# Reading a minibinder's interface, change by change

Our starting design is a 70-residue minibinder of four helices, set against a ferric siderophore reductase C-terminal domain-containing protein from Corynebacterium.

Target sequence: MSLPWASLVADSPRFEQFVFGGSEVTGTDWVPESVRAGAEQFRLPERQLAQLWWYSFGNSVIAPAVHLMVGYEAIPSLDFSAGRVTREGFWCGFHTEQSAESAKAAGAELAESVAPLIDVLGSTFELRPAPLWALTADALRQSALEAGNENFDPVLGVEVARDLIAGLGKGAEVDFSAVVDGEIMAFDPSLGDGCFVFARRMSCCMVYRSPGSGLCTSCPKRPDARREADMIALADSAY

Starting design: SDEEYQKLLIEAVDLMEDHPDGKNNEELVEIFKKLIKVIKDDPKRKEVKPLIANMLMRHGNYDAAIELLS

A model of the two together, with the target as the first chain:
Amino acid sequence: MSLPWASLVADSPRFEQFVFGGSEVTGTDWVPESVRAGAEQFRLPERQLAQLWWYSFGNSVIAPAVHLMVGYEAIPSLDFSAGRVTREGFWCGFHTEQSAESAKAAGAELAESVAPLIDVLGSTFELRPAPLWALTADALRQSALEAGNENFDPVLGVEVARDLIAGLGKGAEVDFSAVVDGEIMAFDPSLGDGCFVFARRMSCCMVYRSPGSGLCTSCPKRPDARREADMIALADSAY
Amino acid sequence: SDEEYQKLLIEAVDLMEDHPDGKNNEELVEIFKKLIKVIKDDPKRKEVKPLIANMLMRHGNYDAAIELLS
Repeated sequence: MSLPWASLVADSPRFEQFVFGGSEVTGTDWVPESVRAGAEQFRLPERQLAQLWWYSFGNSVIAPAVHLMVGYEAIPSLDFSAGRVTREGFWCGFHTEQSAESAKAAGAELAESVAPLIDVLGSTFELRPAPLWALTADALRQSALEAGNENFDPVLGVEVARDLIAGLGKGAEVDFSAVVDGEIMAFDPSLGDGCFVFARRMSCCMVYRSPGSGLCTSCPKRPDARREADMIALADSAY
Repeated sequence: SDEEYQKLLIEAVDLMEDHPDGKNNEELVEIFKKLIKVIKDDPKRKEVKPLIANMLMRHGNYDAAIELLS
């Protein structure tokens, strides 16, 4: 049975060019050219441009596949050699007809698939591998949480996030928090589909320095559930 | 200006690389606030905005991402 890429794209048109567009690439020799294709658009030195390229890779290659895992009951394989990696200048994509056994297996496949890309970024642009692995873990985690919140299945979003990271074998553990009826609390599966889940990336030390004695505007402990739902919808429309 | 855009984005990207665990979030928030003002109304940044908005959201900067896209 084919993977439901068409359904994903119909619901999230921002993924269309990443899933169905671009020209197929193989190996790693294409990576420096793809990075450099963004030079005029982003106006960055090559090192920072390459790091931005890796952020973009998470949005365009990793996120659509993870959205299938949470919202569409399908687990695409993240073995790039068994699928089709594509590029259109700076922008990358991915499509496959192969399934993985589990989200954990897909995470392990991704680790093997991206390792040579991370190596090329390091050797060509002098990027350190640990931050690139951390960004890879972030892309997996955030994509799973976004998909869970968007599809009203935040429990599955957390489960898929944890499984993907366990398979990847990189990246720090994070705490998960939930917004329920305007209140923040620790995530617990018993909260069900009535919560909005996010990862906590910061300590609360900045709260004491904020005017008005509240949380900073970007602090995870100050989410407005309505605003965050609007942010997910807005992010979907932007991509 | 282009120089200010480059300076701010380089600074943000370097900070994220140096502190992938997010411990530098306060510094990043201040940089992103300035970056939003430089990018928001620049038509040359149309395709850059979604990528930067995603960066902001990954680092917990949802208010800034909304402002950039609105």

The binder's first helix lies along the target's Phe42 to Gln51, and its acidic residues form salt bridges with the target's Arg43, Arg47 and Arg128. The third helix sits against the target's Phe42, Tyr55 and Asn59, while the fourth reaches the target's Met231 and Leu234.

Every structure and binding effect here is computed, and none is measured. Each variant changes the binder and is compared with the parent, the best design so far.

## 1. E17W

The binder's Glu17 forms salt bridges with the target's Arg47 and Arg128 and touches Pro131. Is binding tighter or looser with tryptophan here?

Result: Neither, really, in the prediction, so the parent stays. The binder shifts, and the ring rests on the target's Gln51, Leu127, Pro131 and Leu132. The new packing may just offset the lost salt bridges.

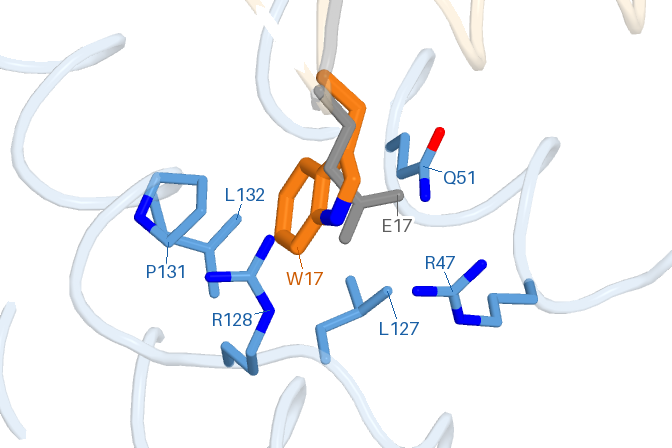
E17W, with the old side chain in gray, the new one in orange and target residues, including Arg47, Leu127 and Arg128, in blue. The close-ups each come from a single predicted structure, whose polar contacts are dashed; only those that persist from model to model count as bonds in the text.

## 2. E17S and R58V

Serine replaces the same salt-bridging glutamate. Valine replaces the binder's Arg58, which lies against the target's Tyr55 and Gln142 and hydrogen-bonds to Asn59 and Arg201. Is the pair favourable or unfavourable?

Result: Neither; it looks neutral in the model and is not kept. Ser17 hydrogen-bonds to the target's Gln51, and Val58 touches Asp138. Both changes could be harmless, or one could be masking the other.

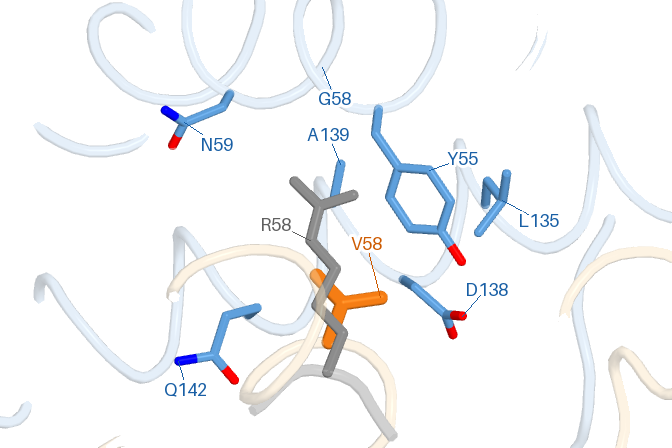
R58V beside the target's Tyr55, Asn59, Asp138 and Gln142.

## 3. L51I

The binder's Leu51 nestles among the target's Phe42, Leu52, Tyr55 and Ser56. How does an isoleucine variant compare?

Result: It is predicted to bind much as the parent does, and leucine stays. Isoleucine keeps the target's Phe42 and trades the other partners for Trp91. This largely hydrophobic pocket seems to tolerate either branching pattern.

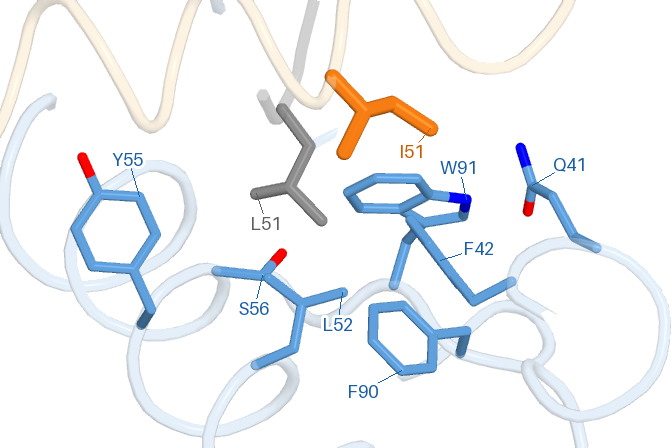
L51I among the target's Phe42, Leu52, Tyr55 and Trp91.

## 4. E47D and R58V

The binder's Glu47 leans on the target's Gln41 and hydrogen-bonds to it. We shorten it to aspartate and again put valine in place of Arg58, beside the target's Tyr55 and Asn59. Should this pair be avoided?

Result: No, it boosts predicted binding, and both changes enter the parent. Asp47 keeps the hydrogen bond. In a shifted pose, Val58 fits against the target's Tyr55, Asp138 and Gln142, and the binder's His59 also reaches Tyr55. A compact side chain may let the helix settle better, though this variant cannot divide the credit.

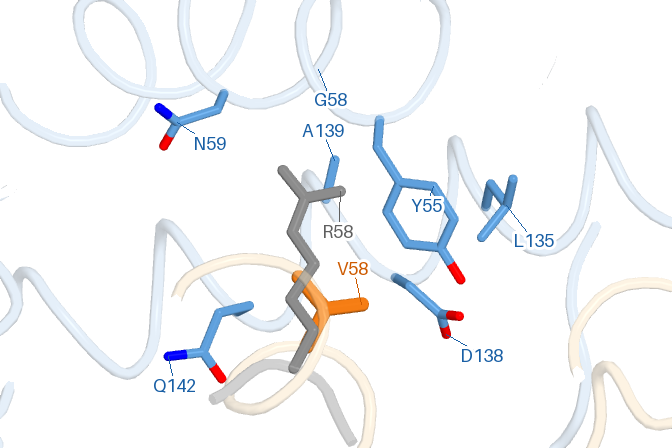
R58V with the target's Tyr55, Asp138 and Gln142.

## 5. I52L and Y62R

The binder's Ile52 has no lasting contact with the target, whereas Tyr62 now hydrogen-bonds to the target's Gln142 and lies on Phe198 and Met231. Is a variant with leucine and arginine at these positions worth pursuing?

Result: No, it is predicted to bind worse and is dropped. Its placement is too uncertain for us to read new contacts. Losing an aromatic ring from a hydrophobic patch is a plausible cause, but the leucine may contribute.

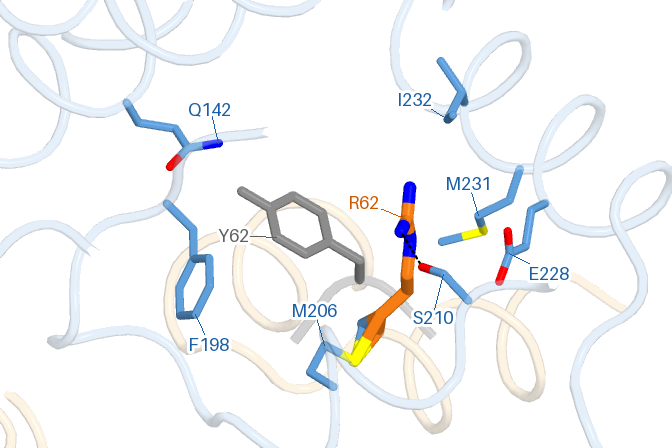
Y62R near the target's Gln142, Phe198 and Met231.

## 6. V58R

The binder's Val58 sits against the target's Tyr55, Asp138 and Gln142. What is the outcome of restoring arginine alone?

Result: Impaired binding is predicted, so valine stays. Arginine regains its hydrogen bond to the target's Asn59, but the binder moves and its His59 loses hold of the target's Tyr55. This isolates position 58: with Asp47 present, valine is preferred, perhaps because the longer side chain disturbs its neighbours' fit.

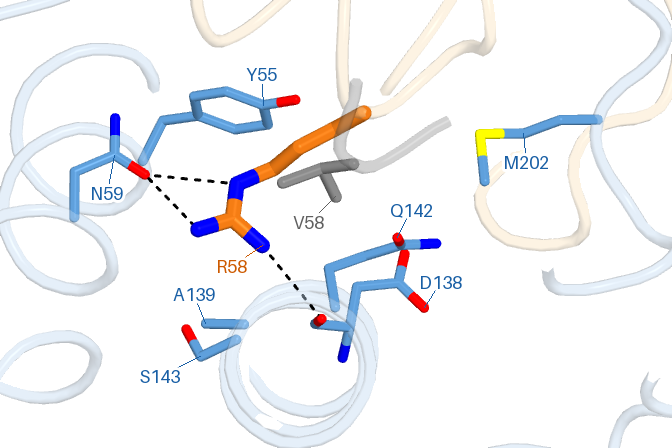
V58R with the target's Tyr55, Asn59, Ala139 and Gln142.

## 7. R45Y

The binder's Arg45, in a loop, only grazes the target's Arg43. Tighter or looser with tyrosine?

Result: Tighter, by prediction, and Tyr45 is carried forward. It too only grazes Arg43, so direct contact does not explain the gain. Removing a positive charge near another may help, as may a shift that brings the binder's Met55 onto the target's Leu52.

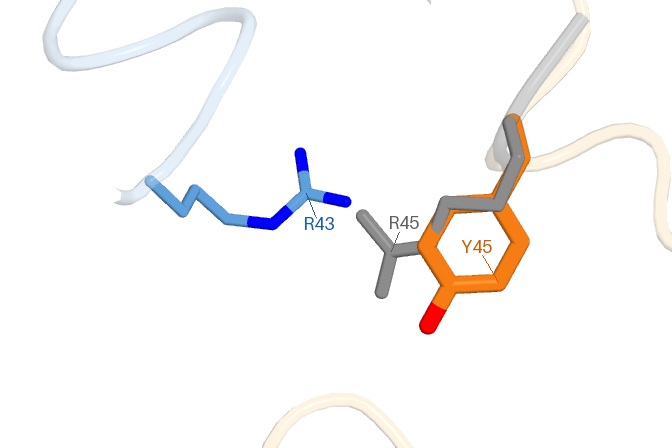
R45Y next to the target's Arg43.

## 8. M57R

The binder's Met57 rests on the target's Ile232 and Ala235. Is arginine favourable or unfavourable here?

Result: Unfavourable for predicted binding, so methionine stays. Arginine forms a salt bridge with the target's Glu146, hydrogen-bonds to Asn59 and touches Leu234. Yet the pose moves, and the binder's His59 loses its hydrogen bond to the target's Tyr55. The new polar contacts apparently do not repay the disturbance.

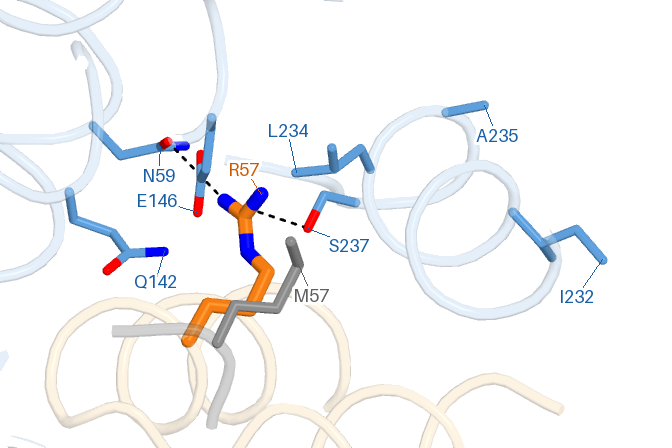
M57R with the target's Asn59, Glu146, Ile232 and Ala235.

## 9. D63N and S70E

The binder's Asp63 forms a salt bridge with the target's Arg227, while its terminal Ser70 has no regular partner. How does the variant with asparagine and glutamate compare?

Result: It is expected to bind more weakly than the parent and is set aside. Neutral Asn63 gives up the bridge and merely brushes the target's Tyr208, and Glu70 finds no partner. The lost charge pair is the likelier cause, though it is not tested alone.

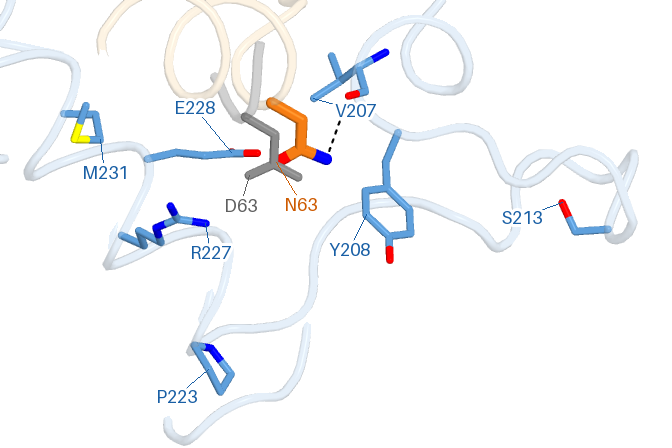
D63N near the target's Tyr208 and Arg227.

## 10. E26R and M55F

The binder's Glu26 now makes no consistent contact, and its Met55 lies on the target's Leu52 and Tyr55. Should arginine at 26 with phenylalanine at 55 be avoided?

Result: Yes, predicted binding drops sharply, and the parent stands. Phe55 keeps the same partners and Arg26 hardly reaches the target's Met206, so the contacts leave the loss unexplained. A rigid ring may fit less well than flexible methionine, or the charge reversal may be costly.

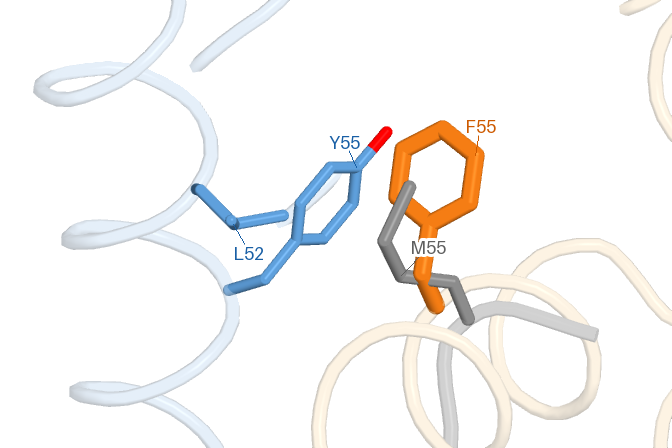
M55F against the target's Leu52 and Tyr55.

## 11. E17Y and E26P

Tyrosine replaces the binder's Glu17, which still pairs with the target's Arg47 and Arg128, and proline replaces the unpartnered Glu26. Is this variant worth pursuing?

Result: Yes, it is predicted to bind better and becomes the parent. Tyr17 spreads over the target's Gln51, Leu127, Arg128 and Pro131 and keeps a hydrogen bond to the Arg128 backbone, which tryptophan lacked. Elsewhere, the binder's Lys23 gains a salt bridge to the target's Asp138. Pro26 scarcely touches the target but could stiffen the start of the second helix, so either change may be responsible.

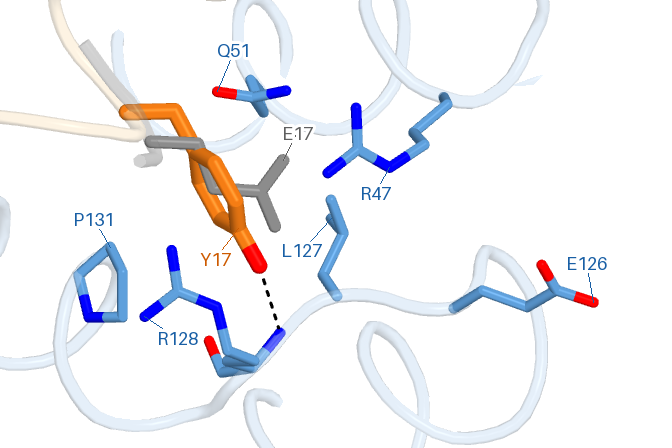
E17Y with the target's Arg47, Gln51, Leu127, Arg128 and Pro131.

## 12. D21Y and V58R

The binder's Asp21 skims the target's Ala172 and Arg201, and Val58 now fits against Tyr55, Asp138, Ala139 and Gln142. What follows from tyrosine at 21 and arginine at 58?

Result: Predicted binding is impaired, and neither change is kept. Tyr21 settles on the target's Ala172 and Arg58 pairs with Glu146. However, the binder shifts, breaking its Lys23 salt bridge and the hydrogen bond from its Tyr62 to the target's Gln142. This agrees with the earlier cost of V58R but leaves D21Y unresolved.

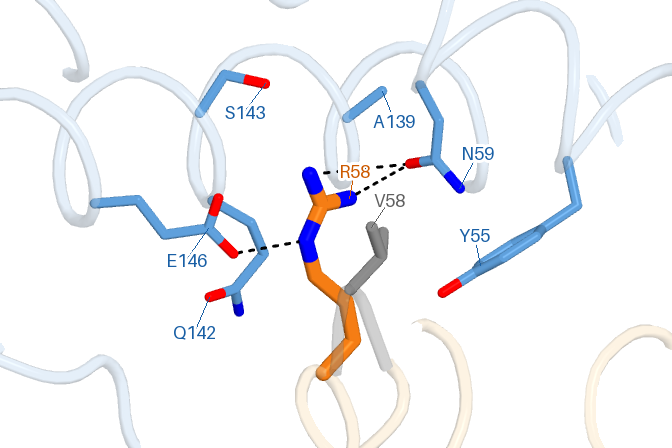
V58R near the target's Asn59, Gln142 and Glu146, with the old binder laid onto the new pose.

## 13. M57R

In this parent, the binder's Met57 lies against the target's Gln142. Is binding tighter or looser with arginine in this setting?

Result: Much looser in the model, so methionine stays. The salt bridge to the target's Glu146 forms again, but the binder moves, and its Lys23 and Val58 both lose the target's Asp138. Reaching that glutamate seems to come at the expense of the surrounding fit.

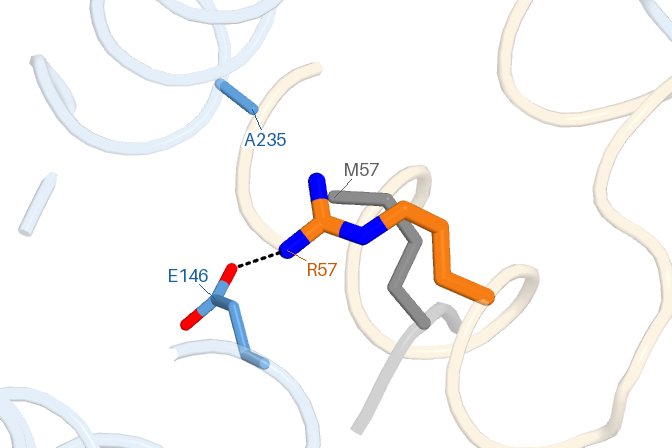
M57R near the target's Glu146 and Ala235, with the old binder superposed on the new pose.

## 14. D21Y and V48A

Tyrosine again replaces the binder's Asp21, at the edge of the target's Ala172 and Arg201. Alanine replaces the binder's Val48, which rests on the target's Phe42. Favourable or unfavourable?

Result: Strongly unfavourable for computed binding, and the pair is dropped. Tyr21 lies broadly across the target's Ala134, Ala137, Asp138, Gly171 and Ala172, but the pose shifts and the binder's Lys23 loses Asp138. Ala48 still touches Phe42, presumably covering less of it. Either change could be at fault.

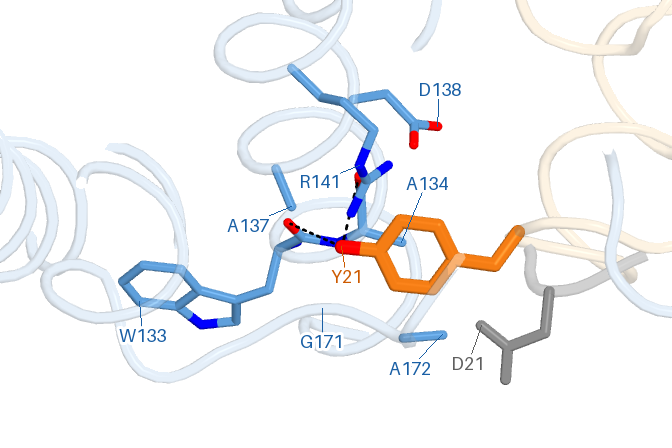
D21Y with the target's Ala134, Ala137, Asp138 and Ala172.

## 15. M16W

The binder's Met16 makes only glancing contact with the target's Tyr55. How does a tryptophan variant compare?

Result: It is predicted to bind more weakly, and methionine is retained. The ring does reach Tyr55, but the binder shifts and its Val58 comes away from the target's Tyr55 and Asp138. The extra bulk probably displaces packing that is already useful.

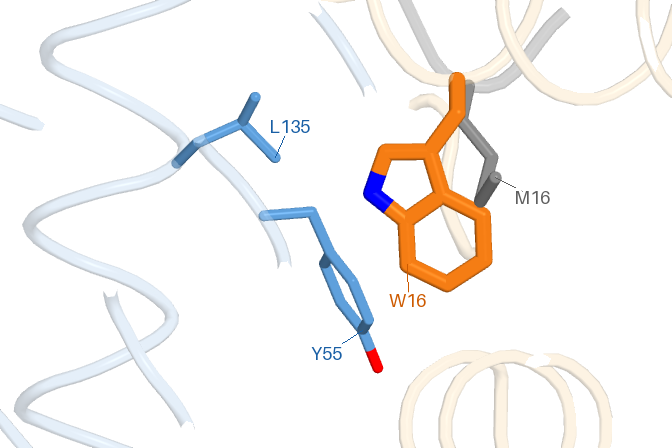
M16W beside the target's Tyr55 and Leu135.

## 16. Y17A and V58R

Alanine replaces the binder's Tyr17, which covers the target's Gln51, Leu127, Arg128 and Pro131. Arginine replaces Val58 in its niche by the target's Tyr55 and Gln142. Should this pair be avoided?

Result: Yes, modelled binding falls steeply, so the parent stays. Both new residues make only faint contact, and in the altered pose the binder's Tyr62 loses the target's Gln142 and Phe198. Removing the ring plausibly adds to the cost of arginine, though its share is not isolated.

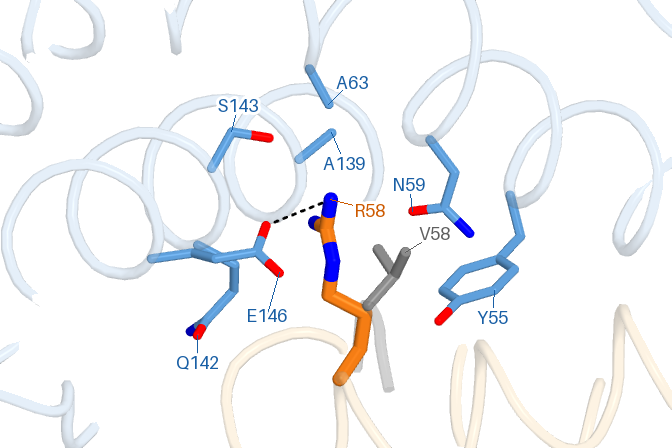
V58R near the target's Tyr55, Asn59 and Gln142, with the old binder overlaid on the new pose.

## 17. V48A and V58R

The binder's Val48, on the target's Phe42, becomes alanine, and Val58, by the target's Tyr55 and Gln142, becomes arginine. Is this variant worth pursuing?

Result: No, it is predicted to bind far worse and is not kept. Ala48 stays on Phe42 and Arg58 pairs with the target's Glu146, while the binder shifts and its Tyr62 again leaves the target's Gln142 and Phe198. Both variants containing V48A suffer large losses, which hints that valine's bulk matters at 48.

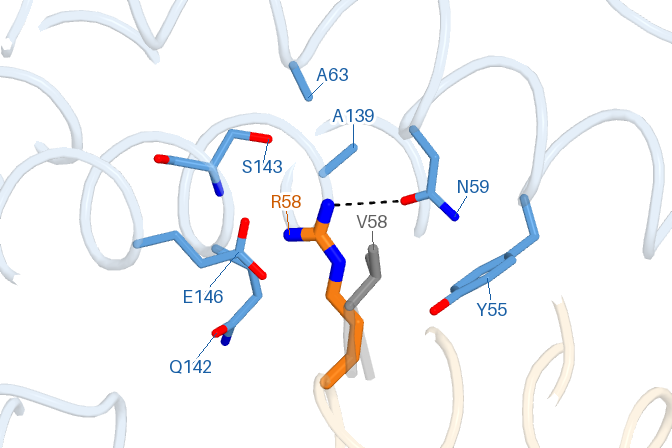
V58R with the target's Asn59, Gln142 and Glu146, the old binder laid onto the new pose.

## What this target wants

The best design is variant 11, carrying E17Y, E26P, R45Y, E47D and R58V. It is predicted to bind far better than the start, with a confidently modelled interface.

Final design: SDEEYQKLLIEAVDLMYDHPDGKNNPELVEIFKKLIKVIKDDPKYKDVKPLIANMLMVHGNYDAAIELLS

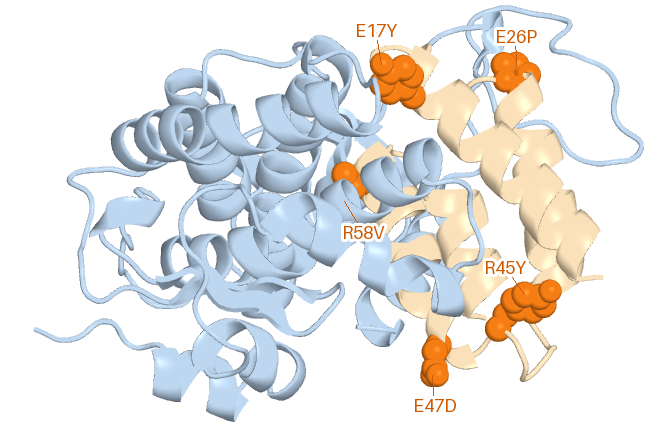
The final complex, with the target in pale blue, the binder in pale orange and side chains that differ from the start as orange spheres.

Along the binder's first helix, the modelled interface rests on Asp2, Asp14 and Asp18 facing the target's Arg43, Arg47 and Arg128, with hydrophobic Leu9, Ile10 and Val13 between them, though none of these is varied. The predictions favour tyrosine at 17, together with Pro26, and tyrosine over arginine at 45.

On the third helix, they favour compact valine at 58 alongside Asp47, and methionine over arginine at 57. Leucine and isoleucine both suit 51. Paired changes give weaker support for keeping Val48 on the target's Phe42, Met55 on its Tyr55, aromatic Tyr62 on its Phe198, and an acid at 63.

The predictions argue against arginine at 57 or 58, tryptophan at 16 and, less certainly, alanine at 17 or 48 and tyrosine at 21. Above all, they favour preserving the fit around the target's Tyr55, Asp138 and Gln142 over adding a salt bridge or ring that moves the binder out of place.